# Side-chain replacements in a nanobody against an Iamia SRPBCC domain-containing protein

Target, an SRPBCC domain-containing protein from Iamia (possibly a single domain of it): MDRDATHLPGPDDAAGGDVVRSVDLDCDADRAWALVATEDGLGRWLGDDVRLDPSVGGALGVRDDDGTVRVGRVLAAEEGRSLTFEWAPVGDSAARTTVTFTVEEPDQDGGGPGGTSRVTVVERPAGGARVAACLDAGAAWDQRLLGLELDVLAHGRLAVAPAL

Starting nanobody (VHH): QVQLQESGGGLVQAGGSLRLSCAASEHLTNVLATGWFRQAPGKEREFVAAIIVLRGSPYYADSVKGRFTISRDNAKRTQYLQMSSLKPEDTAVYYCAADVAPPDSSVSGWETYWGQGTQVTVSS

The two are predicted to dock like this:
Amino acid sequence: MDRDATHLPGPDDAAGGDVVRSVDLDCDADRAWALVATEDGLGRWLGDDVRLDPSVGGALGVRDDDGTVRVGRVLAAEEGRSLTFEWAPVGDSAARTTVTFTVEEPDQDGGGPGGTSRVTVVERPAGGARVAACLDAGAAWDQRLLGLELDVLAHGRLAVAPAL
Amino acid sequence: QVQLQESGGGLVQAGGSLRLSCAASEHLTNVLATGWFRQAPGKEREFVAAIIVLRGSPYYADSVKGRFTISRDNAKRTQYLQMSSLKPEDTAVYYCAADVAPPDSSVSGWETYWGQGTQVTVSS
């Protein structure tokens, strides 16, 4: 932790290339997990055409809304909690990044209706200074996560009236 | 070292067809994706088509959908781009590419290999 106060670098220097975004969803953690860790779930919001084998080592293909086609592989998965993959535009392995989706259920004390969750995305470039690529990725994640939030709201409204 | 070689380029009149080929110098194992790109004079290189080998279903740029077909013959280590209904806007150097992962699926990362390019010129 703090062994030498005179030379501690700030955490933001170490995370300067990372993109971190979160969205609160009007669905429980099990539904949020399905939305970030299955082919059908990701196909609703991550891109125009998503293909995923969610096992470790499994392949990923994504066509983005701007026409970029990305290929990737799953690096790690913790069932119900996180999925990490690496991806890059086809033909550009030097632009590889890692992406981690994390699902959390808020520890709410109110006893309200429940069924909320939080999804966090962290995208890290593979080494070096890729700040310009991260700026583009931030805007793309803002749009994708808005799409995810709207998809949940549209389907949540069709399910059950919140009478109780 | 893996080398990719394009062939089949040339001069063609608008409305015509060409078939590009891309051959690998050796057998490629664990291919994640193969694709075609093009670069017109004064423009940045752009995506044309790709196969992500997991399923083999192609992806296409909107500008070529319905006119171009990408395919792969694994036995011959060759991929193809069939181009039909060619337009002057399709004039470019066409490059093939392959993203090839290590044989050990637990090792992250992969390498991209590129061909040297073949010229396609579509006259009006």

The site lay mainly on the target's β-strands, with hydrophobic V69 and V71 among charged residues such as R51, R63, R73 and E86, and extended onto a loop spanning V90 to R96. The binder met it with all three complementarity-determining regions (CDRs) and part of its framework. Residues were numbered sequentially along each chain, without an antibody numbering scheme.

All structures and binding effects were computed, and none was measured. Each step made one replacement in the best design so far and was compared with that design.

## CDR2 beside target D49, R63 and V69

The first step, Y59L, replaced a CDR2 tyrosine that rested against target D49, R63 and V69. Predicted binding probably went down, and the starting design was retained. The leucine still reached target D49 and V69 but met R51 in place of R63. An aromatic ring may cover this surface better than a shorter, branched side chain.

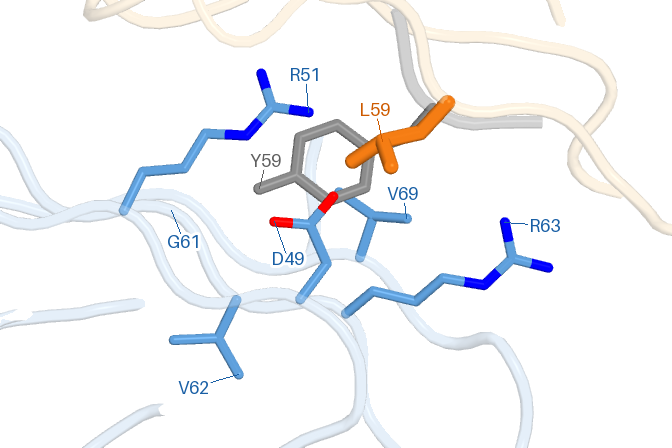
Y59L near target D49, R51, R63 and V69, with the old side chain in gray, the new one in orange and target residues in blue. These views use one predicted model apiece and draw its polar contacts as dashes; a bond that most other predictions lack is treated as absent in the text.

## CDR3 and CDR1 around target R73 and E86

G109F replaced a CDR3 glycine whose backbone formed a hydrogen bond with target E86. Owing to this replacement, the modelled complex weakened greatly, and the glycine was kept. The phenylalanine only grazed target R96, the E86 bond disappeared, and binder L32 and V107 lost their contacts with target R73. New CDR2 contacts did not compensate. The ring probably kept CDR3 from lying close to the strands.

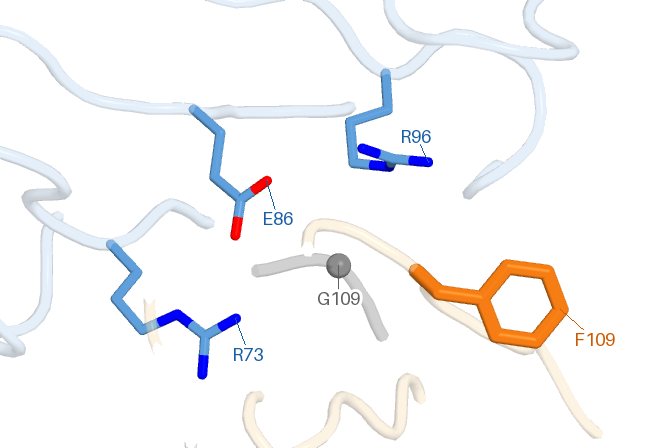
G109F with target R73, E86 and R96.

V107W changed a CDR3 valine that was hydrogen-bonded through its backbone to target R73. The model indicated impaired binding, so the valine stayed. Tryptophan preserved the backbone bond but added no contact of its own. Binder W110 lost target G72, while binder R55 gained a bond to the backbone of target L52. The added bulk may have disturbed the seating of the loop.

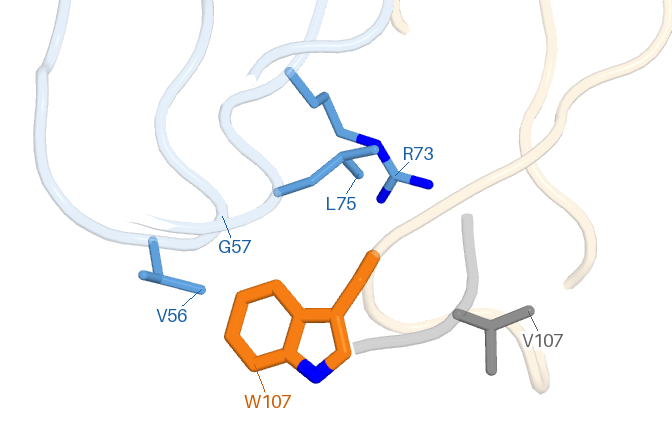
V107W with target V56, G57, R73 and L75.

G109K put a lysine in place of the CDR3 glycine bonded to target E86. Predicted binding fell sharply, and the replacement was discarded. The variant could not be placed reliably on the target. Although lysine could in principle pair with target E86, its size or the nearby positive charges of target R73 and R96 may have counted for more.

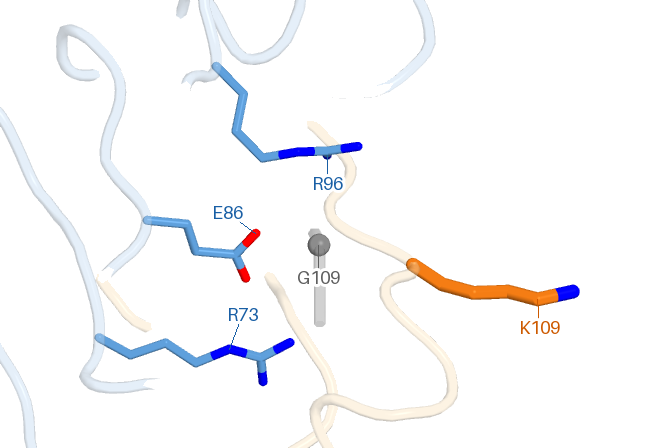
G109K with target R73, E86 and R96.

L32A shortened a CDR1 leucine that lay against target R73. With this replacement the modelled complex weakened, and the leucine was retained. Alanine made only a glancing contact with target V71, although binder Y59 gained contacts with target G61. The length of leucine was probably needed to bring CDR1 into contact with this strand.

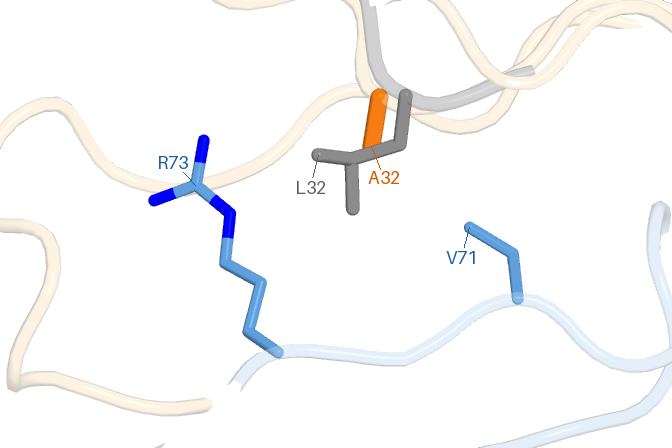
L32A with target V71 and R73.

## Contacts with the target loop at V90 to S93

T112I replaced a CDR3 threonine that touched target G91 and formed hydrogen bonds with both the backbone and side chain of target S93. The model reported severely impaired binding, and the threonine stayed. No dependable binding arrangement emerged. Isoleucine is branched like threonine but is larger and has no hydroxyl, so it presumably could not sustain the same bonds with the loop.

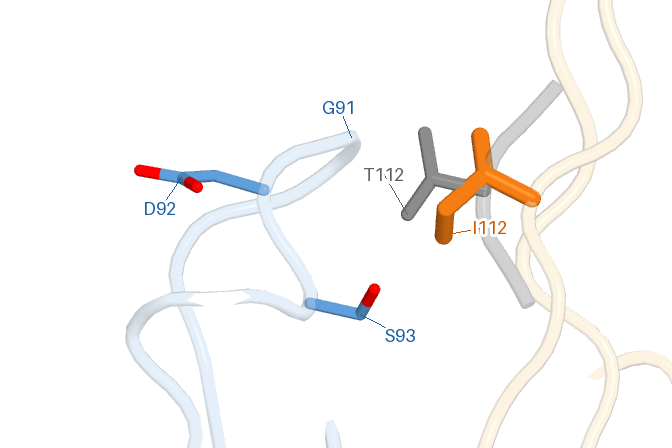
T112I with target G91, D92 and S93.

A33M lengthened a CDR1 alanine that sat against target V71 and V90. Predicted binding dropped steeply, and the alanine was kept. The position of the variant on the target was uncertain. A plausible reading was that a methyl group already filled the space beside the valines, leaving no room for methionine despite its hydrophobic character.

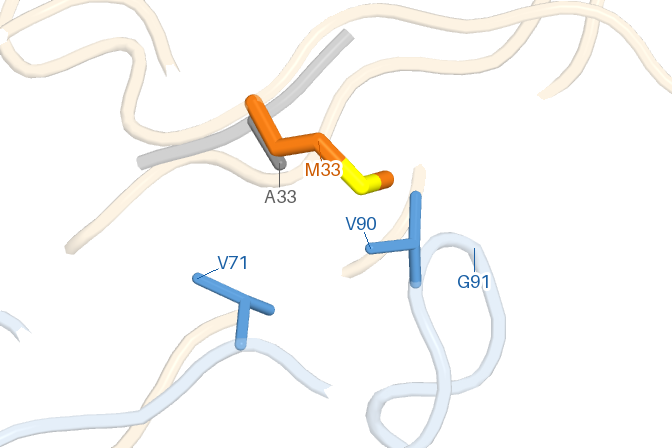
The A33M variant superimposed on the earlier design's pose, with target V71, V90 and G91.

D99E extended a CDR3 aspartate that accepted a hydrogen bond from the backbone of target G91. As a result the modelled complex became much weaker, and the aspartate was retained. Glutamate found no lasting partner and the binder shifted, separating its A33 and A50 from target V90 and its L54 from target A59. Because the charge was unchanged, side-chain length was the likely cause.

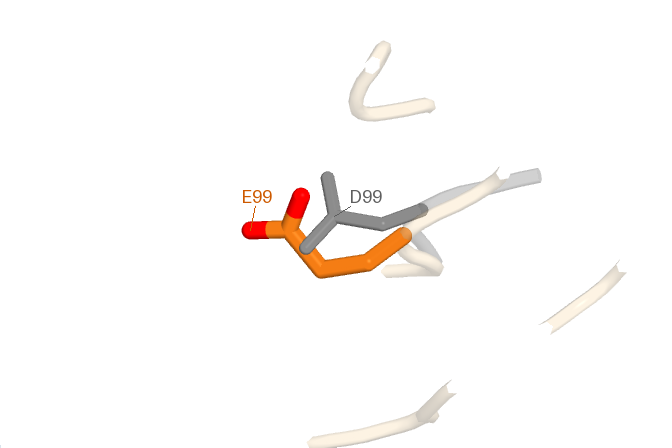
D99E with the old binder superimposed on the new pose and no target residue near enough to be drawn.

## CDR3 between target L75 and S93

S108I replaced a CDR3 serine in contact with target L75. The model returned poorer binding, so the serine stayed. The isoleucine did not form a hydrophobic pair with target L75 and merely brushed target R73 and E86, while binder S57 gained a contact with target R51. A small residue may suit this stretch of CDR3 better than a bulky, branched one.

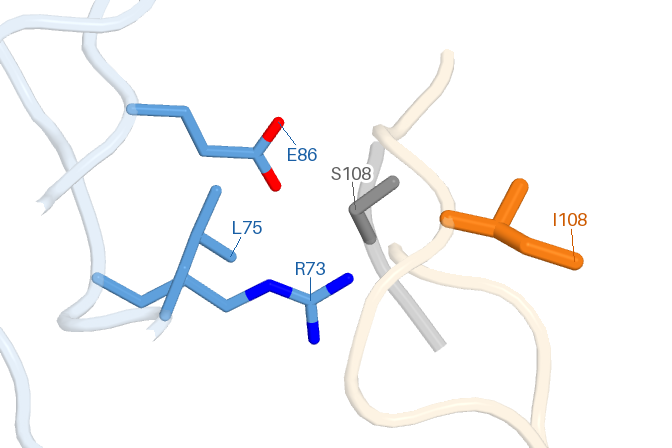
S108I with target R73, L75 and E86.

G109R introduced arginine at the CDR3 glycine whose backbone bonded to target E86. Predicted binding went far down, and the glycine was kept. The computation gave no trustworthy placement of the binder. Repulsion from target R73 and R96 was possible, but the similar result with uncharged phenylalanine pointed to crowding or backbone shape as the shared cause.

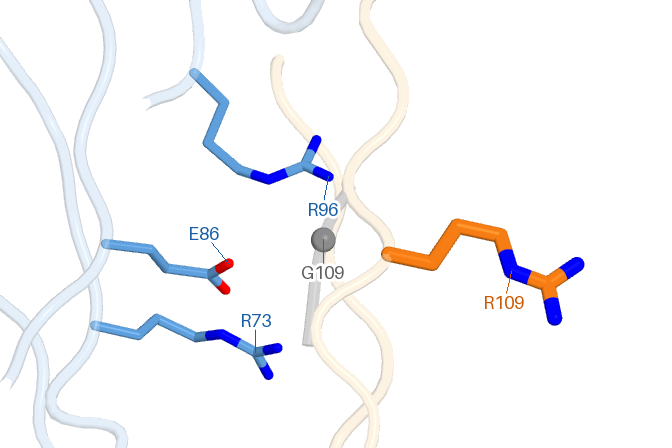
The G109R variant superimposed on the earlier design's pose, with target R73, E86 and R96.

E111R reversed the charge of a CDR3 glutamate that only lightly touched target S93. Owing to the reversal, the modelled complex weakened greatly, and the glutamate was retained. The binder had no well-defined position, and the faint original contact did not explain so large a loss. The glutamate may have supported the shape of CDR3 or the local balance of charge.

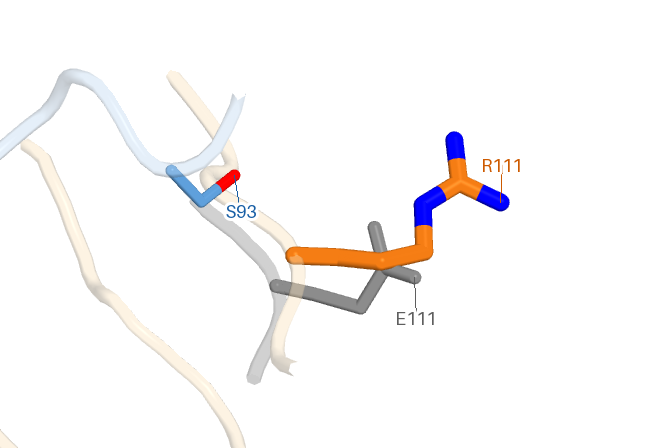
E111R with target S93.

## CDR2 near target E39 and R51

R55D reversed the charge of a CDR2 arginine that formed a salt bridge with target E39. The model indicated improved binding, and this variant became the best design so far. The aspartate formed a salt bridge with target R51 instead. A short acidic side chain probably suited the neighbourhood of R51, where the binder's arginine had brought a like charge.

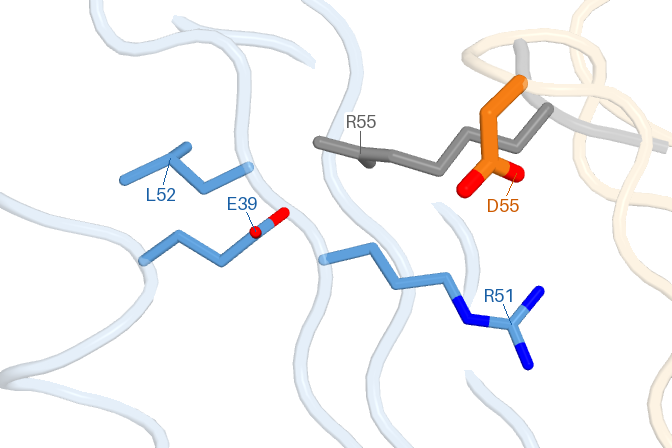
R55D with target E39, R51 and L52.

## CDR3 across the target loop and strands

T112D, made with R55D in place, replaced the CDR3 threonine that touched target G91 and bonded to S93. Predicted binding went down, and the threonine was kept. Aspartate still contacted target G91 and bonded to target S93 and the backbone of D92, but the backbone-mediated bonds with S93 were gone. Binder A33, I52 and G109 also lost contacts with target V90, G61 and R73, respectively. Together with T112I, this suggested that a polar group could partly stand in for threonine without reproducing its geometry.

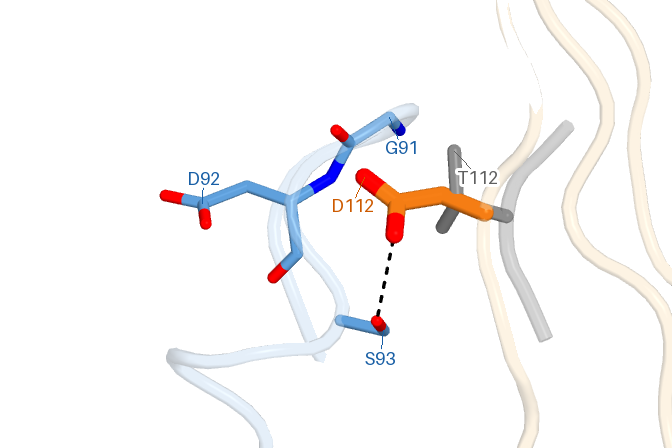
T112D with target G91, D92 and S93.

A101L enlarged a CDR3 alanine that, in the R55D design, was only marginally in contact with target R73. With this replacement the modelled complex strengthened, and the variant carrying R55D and A101L became the best design so far. The leucine settled against target R73, and binder L32 gained contacts with target V71 and G72, although binder I52 lost target G61. The longer side chain probably filled spare room along the nonpolar stem of the arginine.

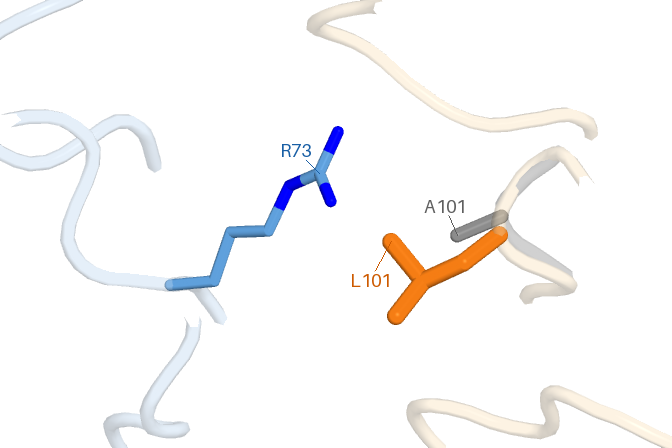
A101L with target R73.

G109S, made on the design with both replacements, gave a small side chain to the CDR3 position bonded to target E86. The model reported severely impaired binding, and the glycine stayed. Serine lost the E86 bond and just skimmed target R96. Binder L32 lost target G72, and binder Y59 lost hydrogen bonds to target D49 and R51. Since even serine was costly, the position likely needed either the absence of a side chain or a backbone conformation that favors glycine.

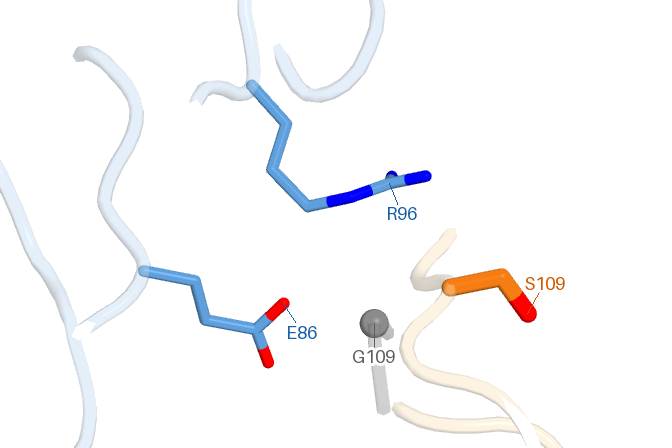
G109S with target E86 and R96.

## CDR2 over target R51 and G61

Y59D replaced the CDR2 tyrosine, which by then lay across target D49, R51, G61, R63 and V69 and formed hydrogen bonds with R51 and the backbones of D49 and G61. Predicted binding fell sharply, and the tyrosine was retained. Aspartate held no stable contact, and the binder adopted a different pose. Loss of the broad ring was the likely cause, as with Y59L, perhaps compounded by a negative charge beside target D49.

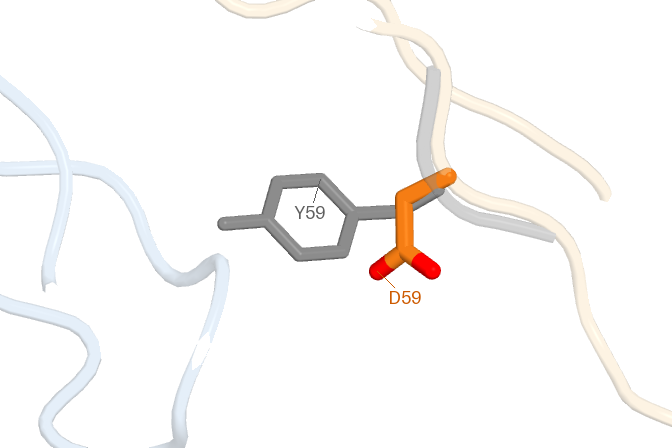
Y59D with the old binder superimposed on the new pose and no target residue near enough to be drawn.

I52L exchanged a CDR2 isoleucine, which rested on target R51 and V71, for its isomer. The modelled complex stayed about as strong as before, and the replacement was not carried forward. Leucine kept target V71 and met target A59 and L60 in place of R51. Binder Y59 lost its contacts with target R51 and its bond to the D49 backbone. These gains and losses may have roughly cancelled.

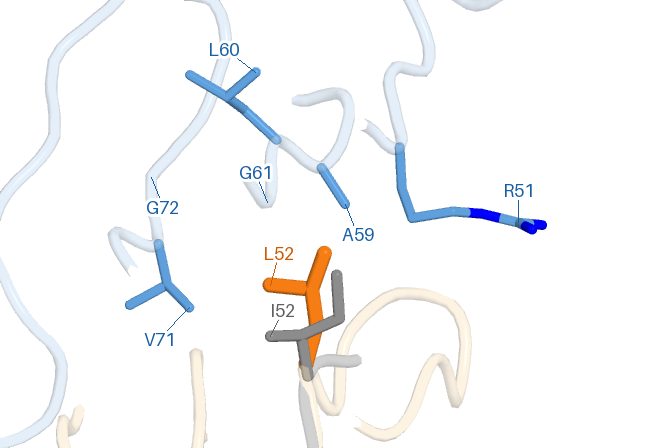
I52L with target R51, A59, L60 and V71.

## The interface as a whole

The best design overall carried R55D and A101L. It was predicted to bind far better than the starting nanobody, and its interface was modelled with confidence.

Final sequence: QVQLQESGGGLVQAGGSLRLSCAASEHLTNVLATGWFRQAPGKEREFVAAIIVLDGSPYYADSVKGRFTISRDNAKRTQYLQMSSLKPEDTAVYYCAADVLPPDSSVSGWETYWGQGTQVTVSS

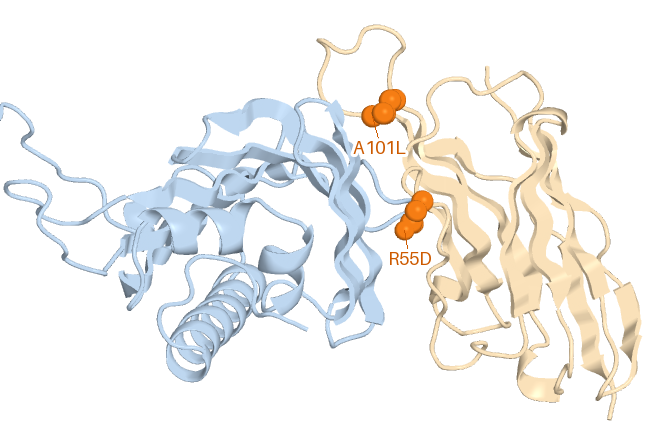
The final complex, with the target in pale blue, the binder in pale orange and the side chains changed by R55D and A101L as orange spheres.

In CDR3, the predictions favored a close fit to the target's strands and loop. This meant glycine at 109 beside target E86, aspartate at 99 for the backbone of target G91, threonine at 112 for target S93, and leucine over alanine at 101 against target R73. Binder V107, S108 and E111 each outperformed the one alternative tried. Binder W110 made broad contacts, including target V71, W87 and R96, but was never varied. Also untested were the framework contacts, such as binder F37 with target V90, F47 with target V69 and D62 with target R63.

In CDR1, the predictions favored the reach of leucine at 32 and the small size of alanine at 33. In CDR2, they favored tyrosine at 59, either isoleucine or leucine at 52, and aspartate over arginine at 55. The salt bridge from binder D55 to target R51 was not among the contacts of the final model, so that benefit may reflect local charge more than a fixed pair.

The changes to avoid, on these predictions, were adding a side chain at binder position 109, adding bulk at 33, 107 or 108, shortening 32, lengthening the acid at 99, placing arginine at 111, and giving up the hydroxyl at 112 or the ring at 59.